# A helical minibinder at the tryptophan site of a phospholipase A2

A tryptophan, with its broad indole ring, was the landmark of this site. It stood in a helix near a tyrosine and an asparagine, while a glycine-rich loop offered backbone groups for hydrogen bonding. The target was a phospholipase A2 from Echinozoa, possibly a single domain of it, and the binder was a 94-residue helical minibinder.

Target sequence: MKMIILFLLVGSASFTSSLRARRSVIQFGQMIECVTPLSALTDYNGYGCWCGYGGTGTPLDGTDRCCKTHDECYNALKDSGTCSSWNQIYSESYSFSCYNCDTPSFAISCGSGTSCAVGLCQCDKTAAECFSGETFNSAYRNYNKNNC

Starting binder: MKDALDFLEVIKEQVLDIDDEEEAKLILKFIMDKHVKKAIEELSPEEREEFKERIKEIIESLDEEQAEKFKKAIKYMFENIGIEFDEKLKEILQ

The two are predicted to dock like this:
């Protein structure tokens, strides 16, 4: 079923009438773009051994460790039953606010919602904050996971 | 088995509504993880047949345009995970 659901961009209220449920993965990308000058889909997706697809071996650097921790965060939500399925993890929308984006004084605040939504927001917030404190090594963008 | 089937639902619900094929691939690449690869690799021969039957059922439930998108997503997934297509799967995805 297609939904005519407006989703809220926290901090700069924005409404999208796309006839689709908003994916939590898109919200995660919005957090990342608030606290780093980089893009979730083109810079972090596929970075190192743990960011995006994959997940094996020793993390290559601090940024890669952020991704390993994020993967483990999602796993914990699934294993505890806080989120009932992987479908819920990748489709559940949550509420969040970002402040002072693109400055050292940024802040991310998770809003209320279901236990799954709150948990997802916290996982994503932690990862975005982690990325902001780590060096991005362009040699690890789209890394060959066979070397993991 | 539940986790492997769950991922088929994720593709169906989160990827098929994306009009741009390259955007769909990026989203699919983002939501795939080690958990999906492990779940598929650990399927018994009987469970693997059930998994392929579910793929076929989903394809048959979709209109032609969405069925083609779903087939492309499944092919992309198996290529990235590195799982070889057997003859039954190749036929289903044809």
């Amino acid at each position: 079923m297609k939904m005519i659901i407006l989703f809220l961009l926290v901090g700069s209220a924005s409404f999208t009438s796309s006839l689709r449920a908003r994916r939590s993965v898109i919200q995660f990308g919005q957090m990342i773009e608030c606290v780093t000058p980089l893009s979730a889909l083109t810079d972090y997706n596929g970075y190192g051994c743990w960011c995006g697809y994959g997940g094996t071996g020793t993390p290559l650097d601090g940024t890669d460790r952020c991704c390993k921790t994020h993967d483990e965060c999602y796993n914990a939500l699934k294993d505890s039953g806080t989120c009932s399925s992987w479908n819920q993890i990748y489709s559940e929308s949550y509420s969040f606010s970002c402040y002072n984006c693109d400055t050292p004084s940024f802040a991310i605040s998770c809003g209320s919602g279901t236990s799954c939504a709150v948990g997802l927001c916290q996982c994503d917030k932690t990862a975005a904050e982690c990325f902001s404190g780590e060096t991005f090594n362009s040699a690890y963008r789209n890394y060959n996971k066979n070397n993991c | 088995m539940k986790d492997a089937l769950d991922f088929l639902e994720v593709i169906k619900e989160q990827v098929l509504d994306i009009d741009d094929e390259e955007e769909a691939k990026l989203i699919l690449k983002f939501i795939m993880d080690k958990h999906v690869k492990k779940a598929i690799e650990e399927l018994s021969p009987e469970e693997r047949e059930e998994f392929k039957e579910r793929i076929k059922e989903i394809i048959e439930s979709l209109d032609e345009e969405q069925a083609e998108k779903f087939k492309k997503a499944i092919k992309y997934m198996f290529e990235n995970i590195g799982i070889e297509f057997d003859e039954k799967l190749k036929e289903i995805l044809q």

Every structure and outcome here was predicted by a model, and none was verified by measurement.

At the start, the binder's helix 1 lay along target Trp86, Asn87 and Tyr90, reaching from Lys78 to Arg23. In helix 2, binder Phe30 rested against target Val25, Phe28, Leu41 and Asn45, and the stretch leading into helix 3 met the target's glycine-rich loop at Tyr53 to Gly55. A script chose the substitutions, all in the binder, and each candidate was built on and compared with the best design so far, called the reference.

## The Arg23 flank and the glycine-rich loop

The binder with p.Gln14Asn + p.Lys34Val was a stronger predicted hit than the starting design, and became the reference. In helix 1, the shorter amide of Asn14 kept the hydrogen bond to target Arg23 and turned a packing contact with Ser91 into a hydrogen bond. In helix 3, Val34 retained the backbone pairing with target Gly54 and packed against Gly55 and Asp71. Binder His35 gained a bond to the Asp71 backbone, although binder Asp33 now lay near that like-charged residue. Compact side chains may have allowed a closer fit, but neither substitution was tested alone.

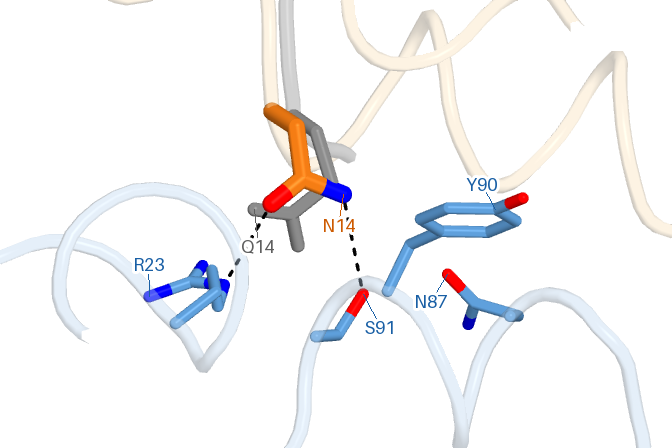
The substitution p.Gln14Asn beside target Arg23, Asn87, Tyr90 and Ser91, with the old side chain gray, the new one orange and target residues blue. These views use one predicted model apiece and draw its polar contacts as dashes; the text follows the consensus of the predictions, so the two can differ.

With p.Glu13Ser + p.Asp33Leu, the modelled hold on the target was neither tighter nor looser, and the reference stayed. Ser13, in helix 1, bonded to target Asn87 as glutamate had. In the loop before helix 3, Leu33 removed the charge near target Asp71 and packed on Tyr53, but gave up a hydrogen bond to Tyr90. Backbone pairing with target Tyr53 and Gly54 also lapsed, so gains and losses perhaps cancelled.

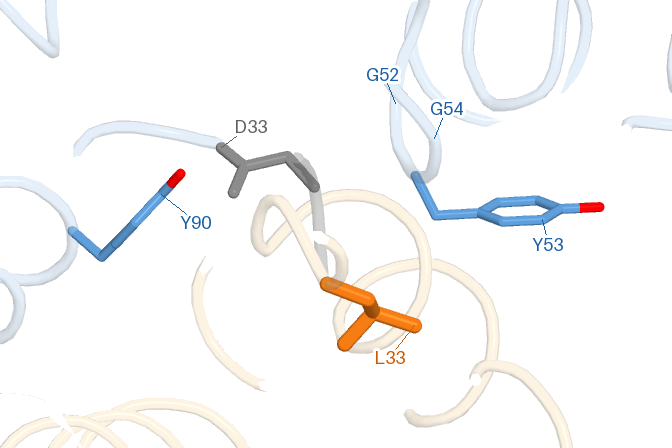
The substitution p.Asp33Leu beside target Gly52, Tyr53, Gly54 and Tyr90.

Carrying p.Asp3Met + p.Asp17Trp, the binder was greatly impaired in predicted binding and was set aside. Asp3, early in helix 1, had formed a salt bridge with target Lys78 and leaned on Trp86, whereas the loop residue Asp17 had no lasting contact. The candidate could not be placed reliably. Methionine cannot form that salt bridge, though the added bulk at position 17 may also have mattered.

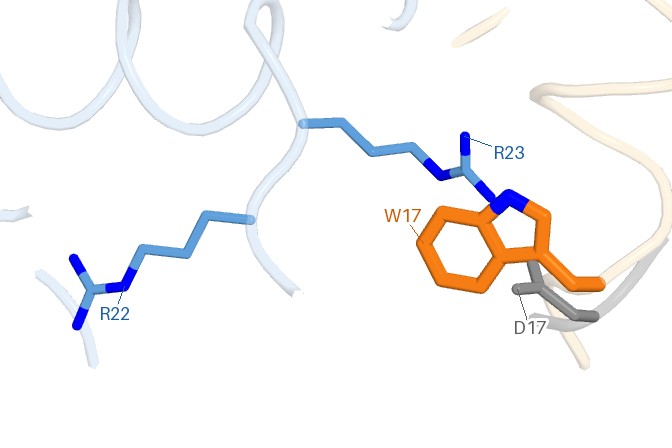
The substitution p.Asp17Trp near target Arg22 and Arg23.

## Around Asn45 and Asn87

Between the reference and p.Glu13Asp + p.Leu26Glu + p.Met32Ser + p.Ser61Gln, the candidate was by far the better predicted binder, and all four substitutions were carried forward. Glu26, in helix 2, preserved leucine's packing on target Leu41 and its backbone bond to Asn45, and added a side-chain bond to Asn45. Glutamate suits such a spot, having a nonpolar stem and a polar tip. Asp13 still bonded to target Asn87, the loop residue Ser32 paired its backbone with Gly54 instead of Tyr53, and Gln61 in helix 4 stayed clear of the target. Binder Lys29 gained backbone bonds with target Asn45 and Tyr53, while Phe30 exchanged target Leu41 for Tyr90. The credit belonged to the set as a whole.

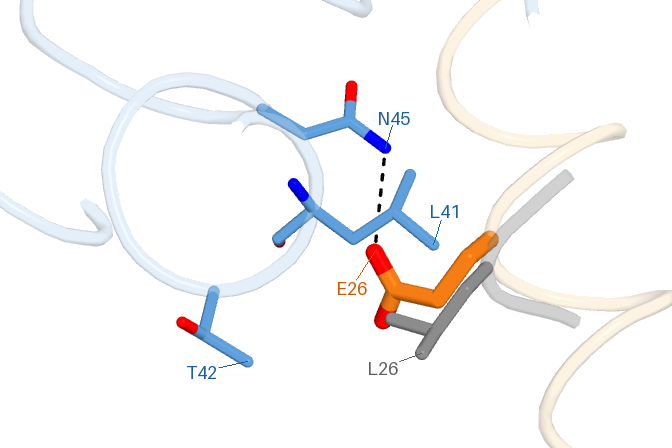
The substitution p.Leu26Glu beside target Leu41, Thr42 and Asn45.

The binder with p.Asp13Phe + p.Asn14Leu was a much weaker predicted hit and was dropped. These helix 1 positions had hydrogen-bonded to target Asn87 and Ser91. Phe13 only grazed Arg23 and Asn87, and Leu14 found no regular partner. Hydrophobic side chains probably had little to offer this polar patch.

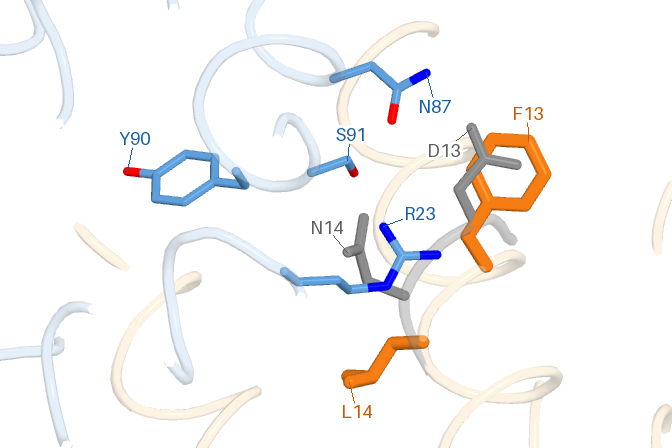
The substitutions p.Asp13Phe + p.Asn14Leu near target Arg23, Asn87, Tyr90 and Ser91.

With p.Glu26Tyr + p.Ile31Trp + p.Ser32Gln + p.Val34Phe, the computed hold was far looser, and the reference was retained. No dependable arrangement of the complex emerged. Binder Glu26 had bonded to target Asn45, Ile31 in helix 2 had brushed Tyr90, and Ser32 and Val34 had paired their backbones with Gly54. Such pairing needs a close approach, which four larger side chains may have obstructed.

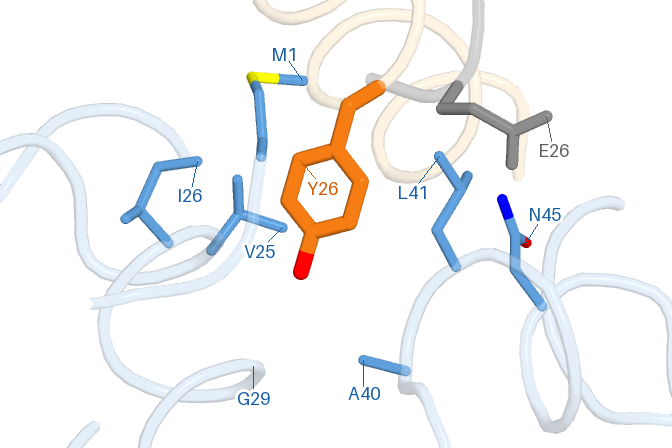
The substitution p.Glu26Tyr among target residues including Val25, Ile26, Leu41 and Asn45.

## The periphery of the interface

Carrying p.Val36Ala + p.Leu62Phe, the binder was improved in predicted binding and became the new reference. Neither position 36, in helix 3, nor position 62, in a loop, touched the target consistently before or after, so contacts did not explain the gain. A change in the binder's internal packing was one possibility.

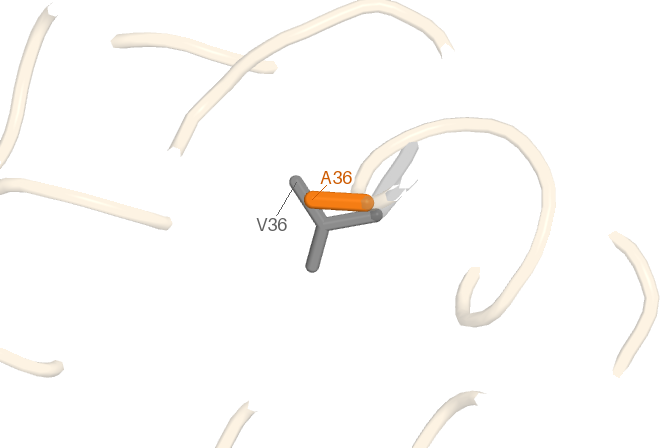
The substitution p.Val36Ala, with no target residue close enough to be drawn.

Between the reference and p.Lys12Val + p.Asp20Lys, neither was the better predicted binder, so the reference stood. Position 12 in helix 1 and position 20 in the following loop had no persistent target contact in either form, which probably explained why their charges could be altered.

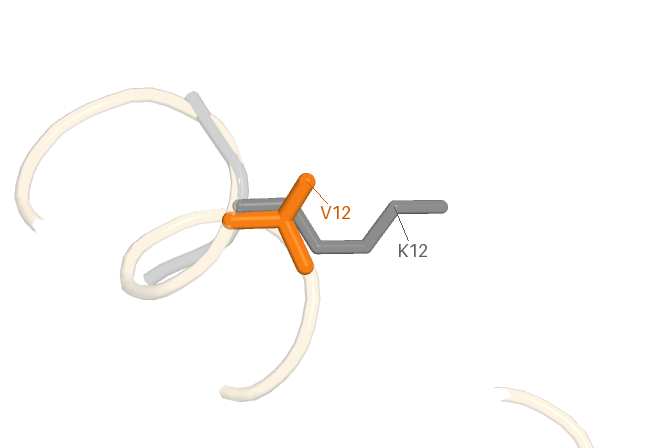
The substitution p.Lys12Val, with no target residue within drawing distance.

## Helices 1 and 2 and their adjoining loops

The binder with p.Glu26Leu + p.Ser32His + p.Asp33Gly + p.Tyr76Leu was a far weaker predicted hit and was not kept. Leu26 packed on target Ile26 and Leu41 but lost the hydrogen bonding to Asn45. His32 and Gly33 merely skimmed the target's glycine-rich loop, the bond from position 33 to Tyr90 disappeared, and position 76 in helix 5 remained out of contact. Binder Lys29 also lost its pairing with target Tyr53, and Phe30 its packing on Tyr90, suggesting that helix 2 sat less well.

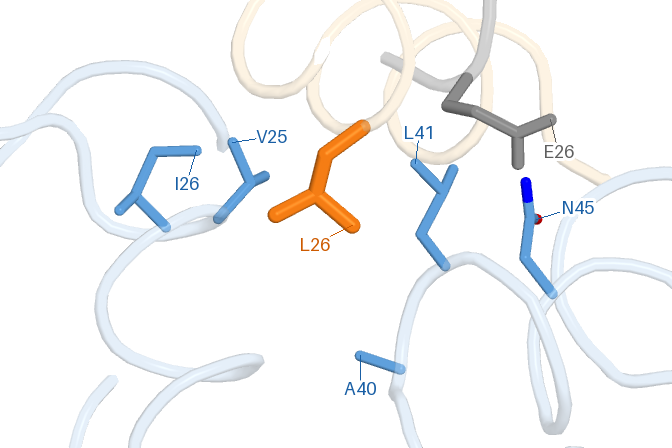
The substitution p.Glu26Leu beside target Val25, Ile26, Ala40, Leu41 and Asn45.

With p.Asp6Glu + p.Glu9Asp + p.Lys29Arg + p.Asp33Tyr, the expected hold was much looser, and the candidate was discarded. Its position on the target was uncertain. In helix 1, Asp6 had fitted against target Ser85 and Trp86, bonding to the latter's backbone, and Glu9 had touched Asn87. Binder Lys29 had linked target Asn45 and Tyr53, and Asp33 had bonded to Tyr90. Three substitutions preserved charge but altered reach, which may have mattered, as may the new ring at position 33.

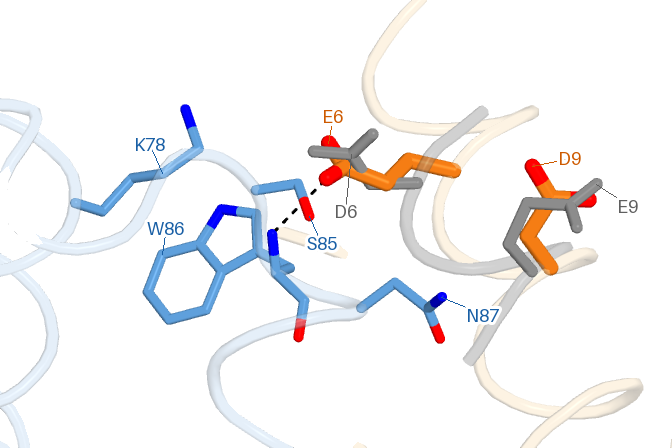
The substitutions p.Asp6Glu + p.Glu9Asp near target Lys78, Ser85, Trp86 and Asn87.

Carrying p.Asp3Glu + p.Phe7Asp + p.Glu9Leu + p.Asp17Lys, the binder was severely impaired in modelled binding and was rejected. It had no well-defined placement. In the reference, Phe7 in helix 1 packed on target Trp86 and Tyr90, and Asp17 by now formed a salt bridge with Arg23. A carboxylate against aromatic rings and a lysine facing an arginine were both plausible liabilities. The substitutions at positions 3 and 9 may also have disturbed contacts with target Lys78 and Asn87.

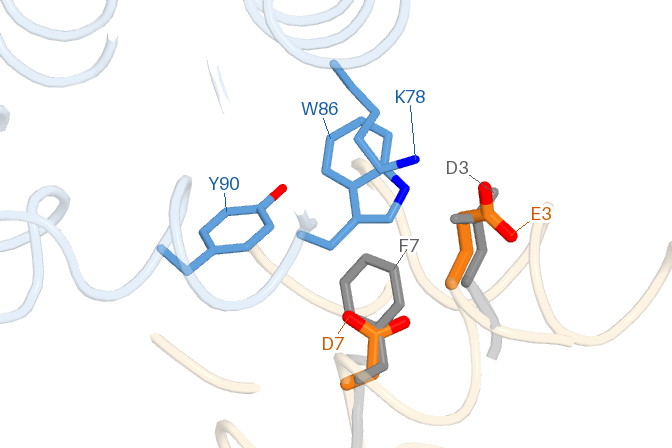
The substitutions p.Asp3Glu + p.Phe7Asp, laid onto the reference's pose, near target Lys78, Trp86 and Tyr90.

Between the reference and p.Phe7Ile + p.Glu26Gln, the reference was by far the better predicted binder and remained in place. Gln26 reproduced glutamate's contacts with target Leu41 and Asn45, whereas Ile7 touched Trp86 but no longer reached Tyr90. Binder Ile18 also lost its contact with target Arg23. The missing aromatic ring was the more visible suspect, although the lost charge at position 26 could not be excluded.

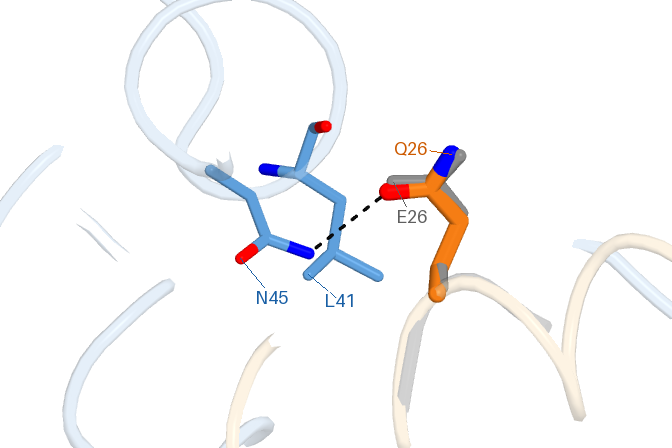
The substitution p.Glu26Gln beside target Leu41 and Asn45.

The binder with p.Asp20Lys + p.Asp33Gly was a comparable predicted hit, leaving the reference unchanged. Lys20 again made no lasting contact. Gly33 only brushed target Gly52 to Gly54, shedding both the bond to Tyr90 and the like charge near Asp71. These effects may have offset each other, as with leucine here. Glycine alone was therefore unlikely to explain the large drop in the earlier candidate that carried it.

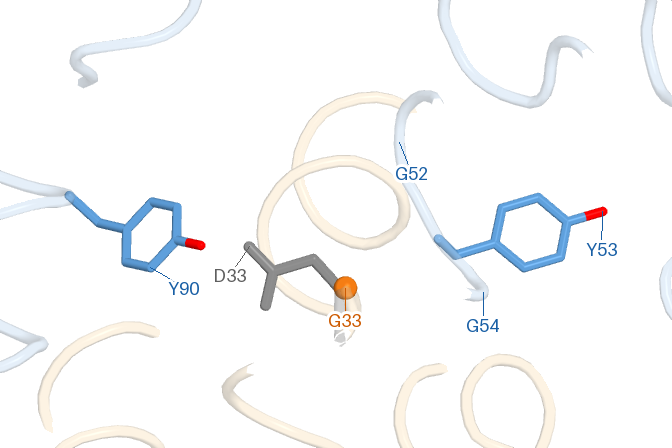
The substitution p.Asp33Gly beside target Gly52, Tyr53, Gly54 and Tyr90.

With p.Phe7Ile + p.Glu26Trp + p.Ile27Tyr + p.Lys29Arg, the predicted hold was far looser, and none of the four was kept. Trp26 spread over target Val25, Ala40, Leu41 and Asn45, and its helix 2 neighbor Tyr27, replacing a marginal contact, bonded to the Tyr90 backbone. However, positions 26 and 29 lost their hydrogen bonds to the target. Ile7 hardly met target Trp86 and Tyr90, and binder Asp6 and Glu9 lost their packing on Ser85 to Asn87. New contacts along helix 2 apparently could not make up for these losses.

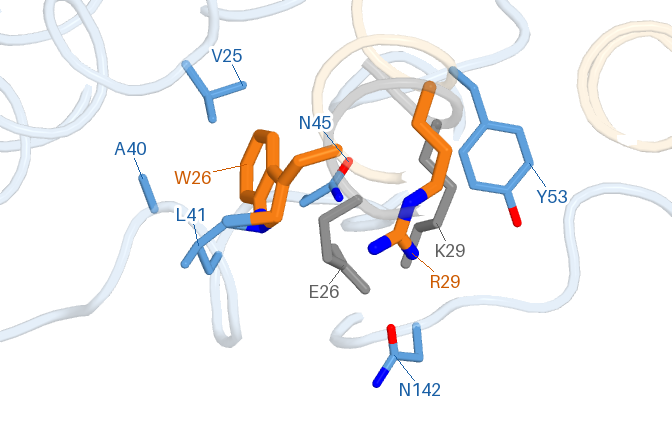
The substitutions p.Glu26Trp + p.Lys29Arg among target residues including Leu41, Asn45, Tyr53 and Asn142.

## The center of the site and its rim

Carrying p.Glu26Leu + p.Phe30Ile + p.Val34Pro + p.His35Leu, the binder was greatly impaired in computed binding and was set aside. The model could not position it with confidence. Binder Phe30 had nestled among target Val25, Phe28 and Tyr90, and isoleucine offered less surface there. Proline lacks the backbone NH that may have served Val34 in pairing with target Gly54. Leucines could not replace the side-chain hydrogen bonding of binder Glu26 and His35 to target Asn45 and Asp71. Any of these could have contributed.

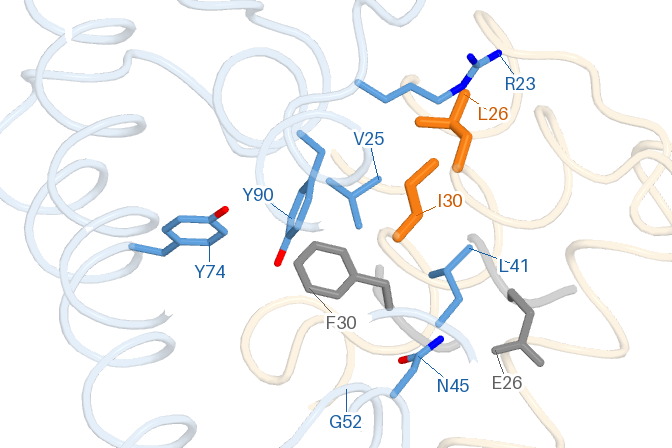
The substitutions p.Glu26Leu + p.Phe30Ile, laid onto the reference's pose, among target residues including Val25, Leu41, Asn45 and Tyr90.

Between the reference and p.Asp20Lys + p.Phe85Ile, neither emerged as the better predicted binder, and the reference was kept. Both loop positions lacked regular target contacts before and after. Binder Ile18 lost its packing on target Arg23, at no evident cost.

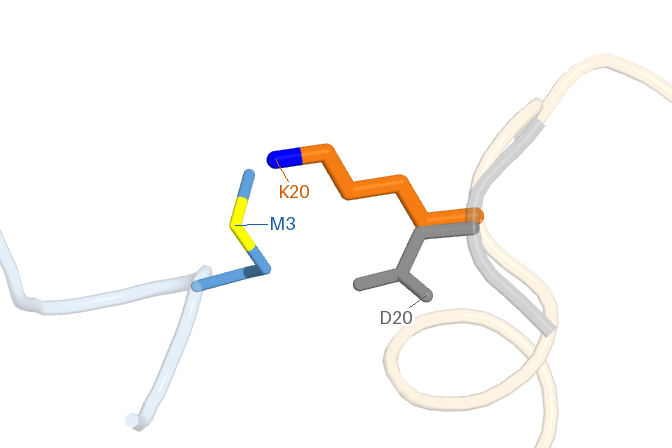
The substitution p.Asp20Lys near target Met3.

The binder with p.Asp3Trp + p.Asp6Ser + p.Asn14Trp + p.Ile31Asp was a much weaker predicted hit and was dropped. No reliable complex was obtained. The substitutions removed the acids that had met target Lys78 and Trp86, put an indole where a small amide had bonded to Ser91, and placed a charge where isoleucine had packed on Tyr90. Each was a plausible mismatch.

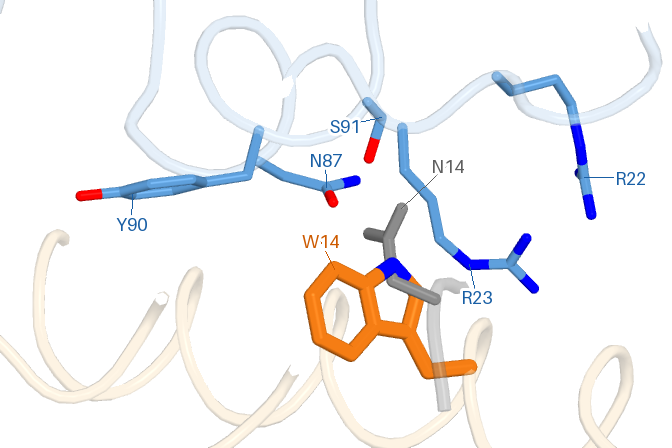
The substitution p.Asn14Trp, laid onto the reference's pose, near target Arg22, Arg23, Asn87, Tyr90 and Ser91.

With p.Asp3Val + p.Ile27Lys + p.Ser32Glu + p.Asn80Tyr, the modelled hold was far looser, and the reference stayed. The candidate's placement was unresolved. Valine could not form a salt bridge with target Lys78. Lys27 brought charge to a position that had grazed hydrophobic target Val25 and Ile26, while Glu32 and, in helix 5, Tyr80 added bulk near target Tyr53. Their separate effects remained unknown.

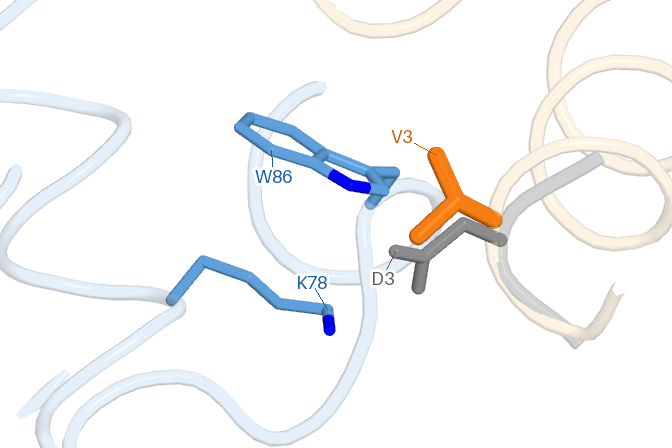
The substitution p.Asp3Val, laid onto the reference's pose, near target Lys78 and Trp86.

## The interface as a whole

The best design carried p.Glu13Asp + p.Gln14Asn + p.Leu26Glu + p.Met32Ser + p.Lys34Val + p.Val36Ala + p.Ser61Gln + p.Leu62Phe. It was predicted to bind far better than the starting design, with a confidently modelled interface.

Final binder: MKDALDFLEVIKDNVLDIDDEEEAKEILKFISDVHAKKAIEELSPEEREEFKERIKEIIEQFDEEQAEKFKKAIKYMFENIGIEFDEKLKEILQ

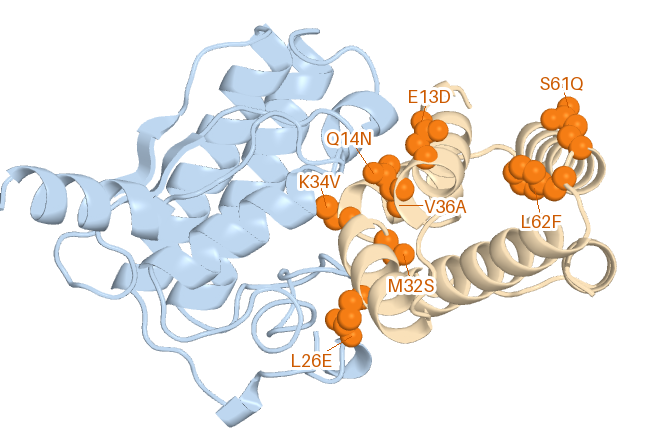
The whole final complex, with the target pale blue, the binder pale orange and the side chains that differ from the start as orange spheres.

Because substitutions came in groups, preferences at single positions remained inferences. The predictions favored aromatic rings at binder position 7, against target Trp86 and Tyr90, and at position 30, against Val25, Phe28 and Tyr90. Around them, they favored aspartates at position 3 for target Lys78, at 6 for the Trp86 backbone and at 17 for Arg23, with small polar residues at 13 and 14 for Asn87 and Ser91. Binder Glu26 and Lys29 suited the target's Asn45 region, compact Ser32 and Val34 suited its glycine-rich loop, and His35 suited Asp71. Binder positions 12, 20 and 85 tolerated change, and position 33 accepted leucine or glycine.

The predictions disfavored shrinking either aromatic anchor, removing the acids that faced target Lys78 and Arg23, replacing hydrogen-bonding side chains at 13, 14 or 26 with hydrophobic ones, and crowding the glycine-rich loop where the two backbones met.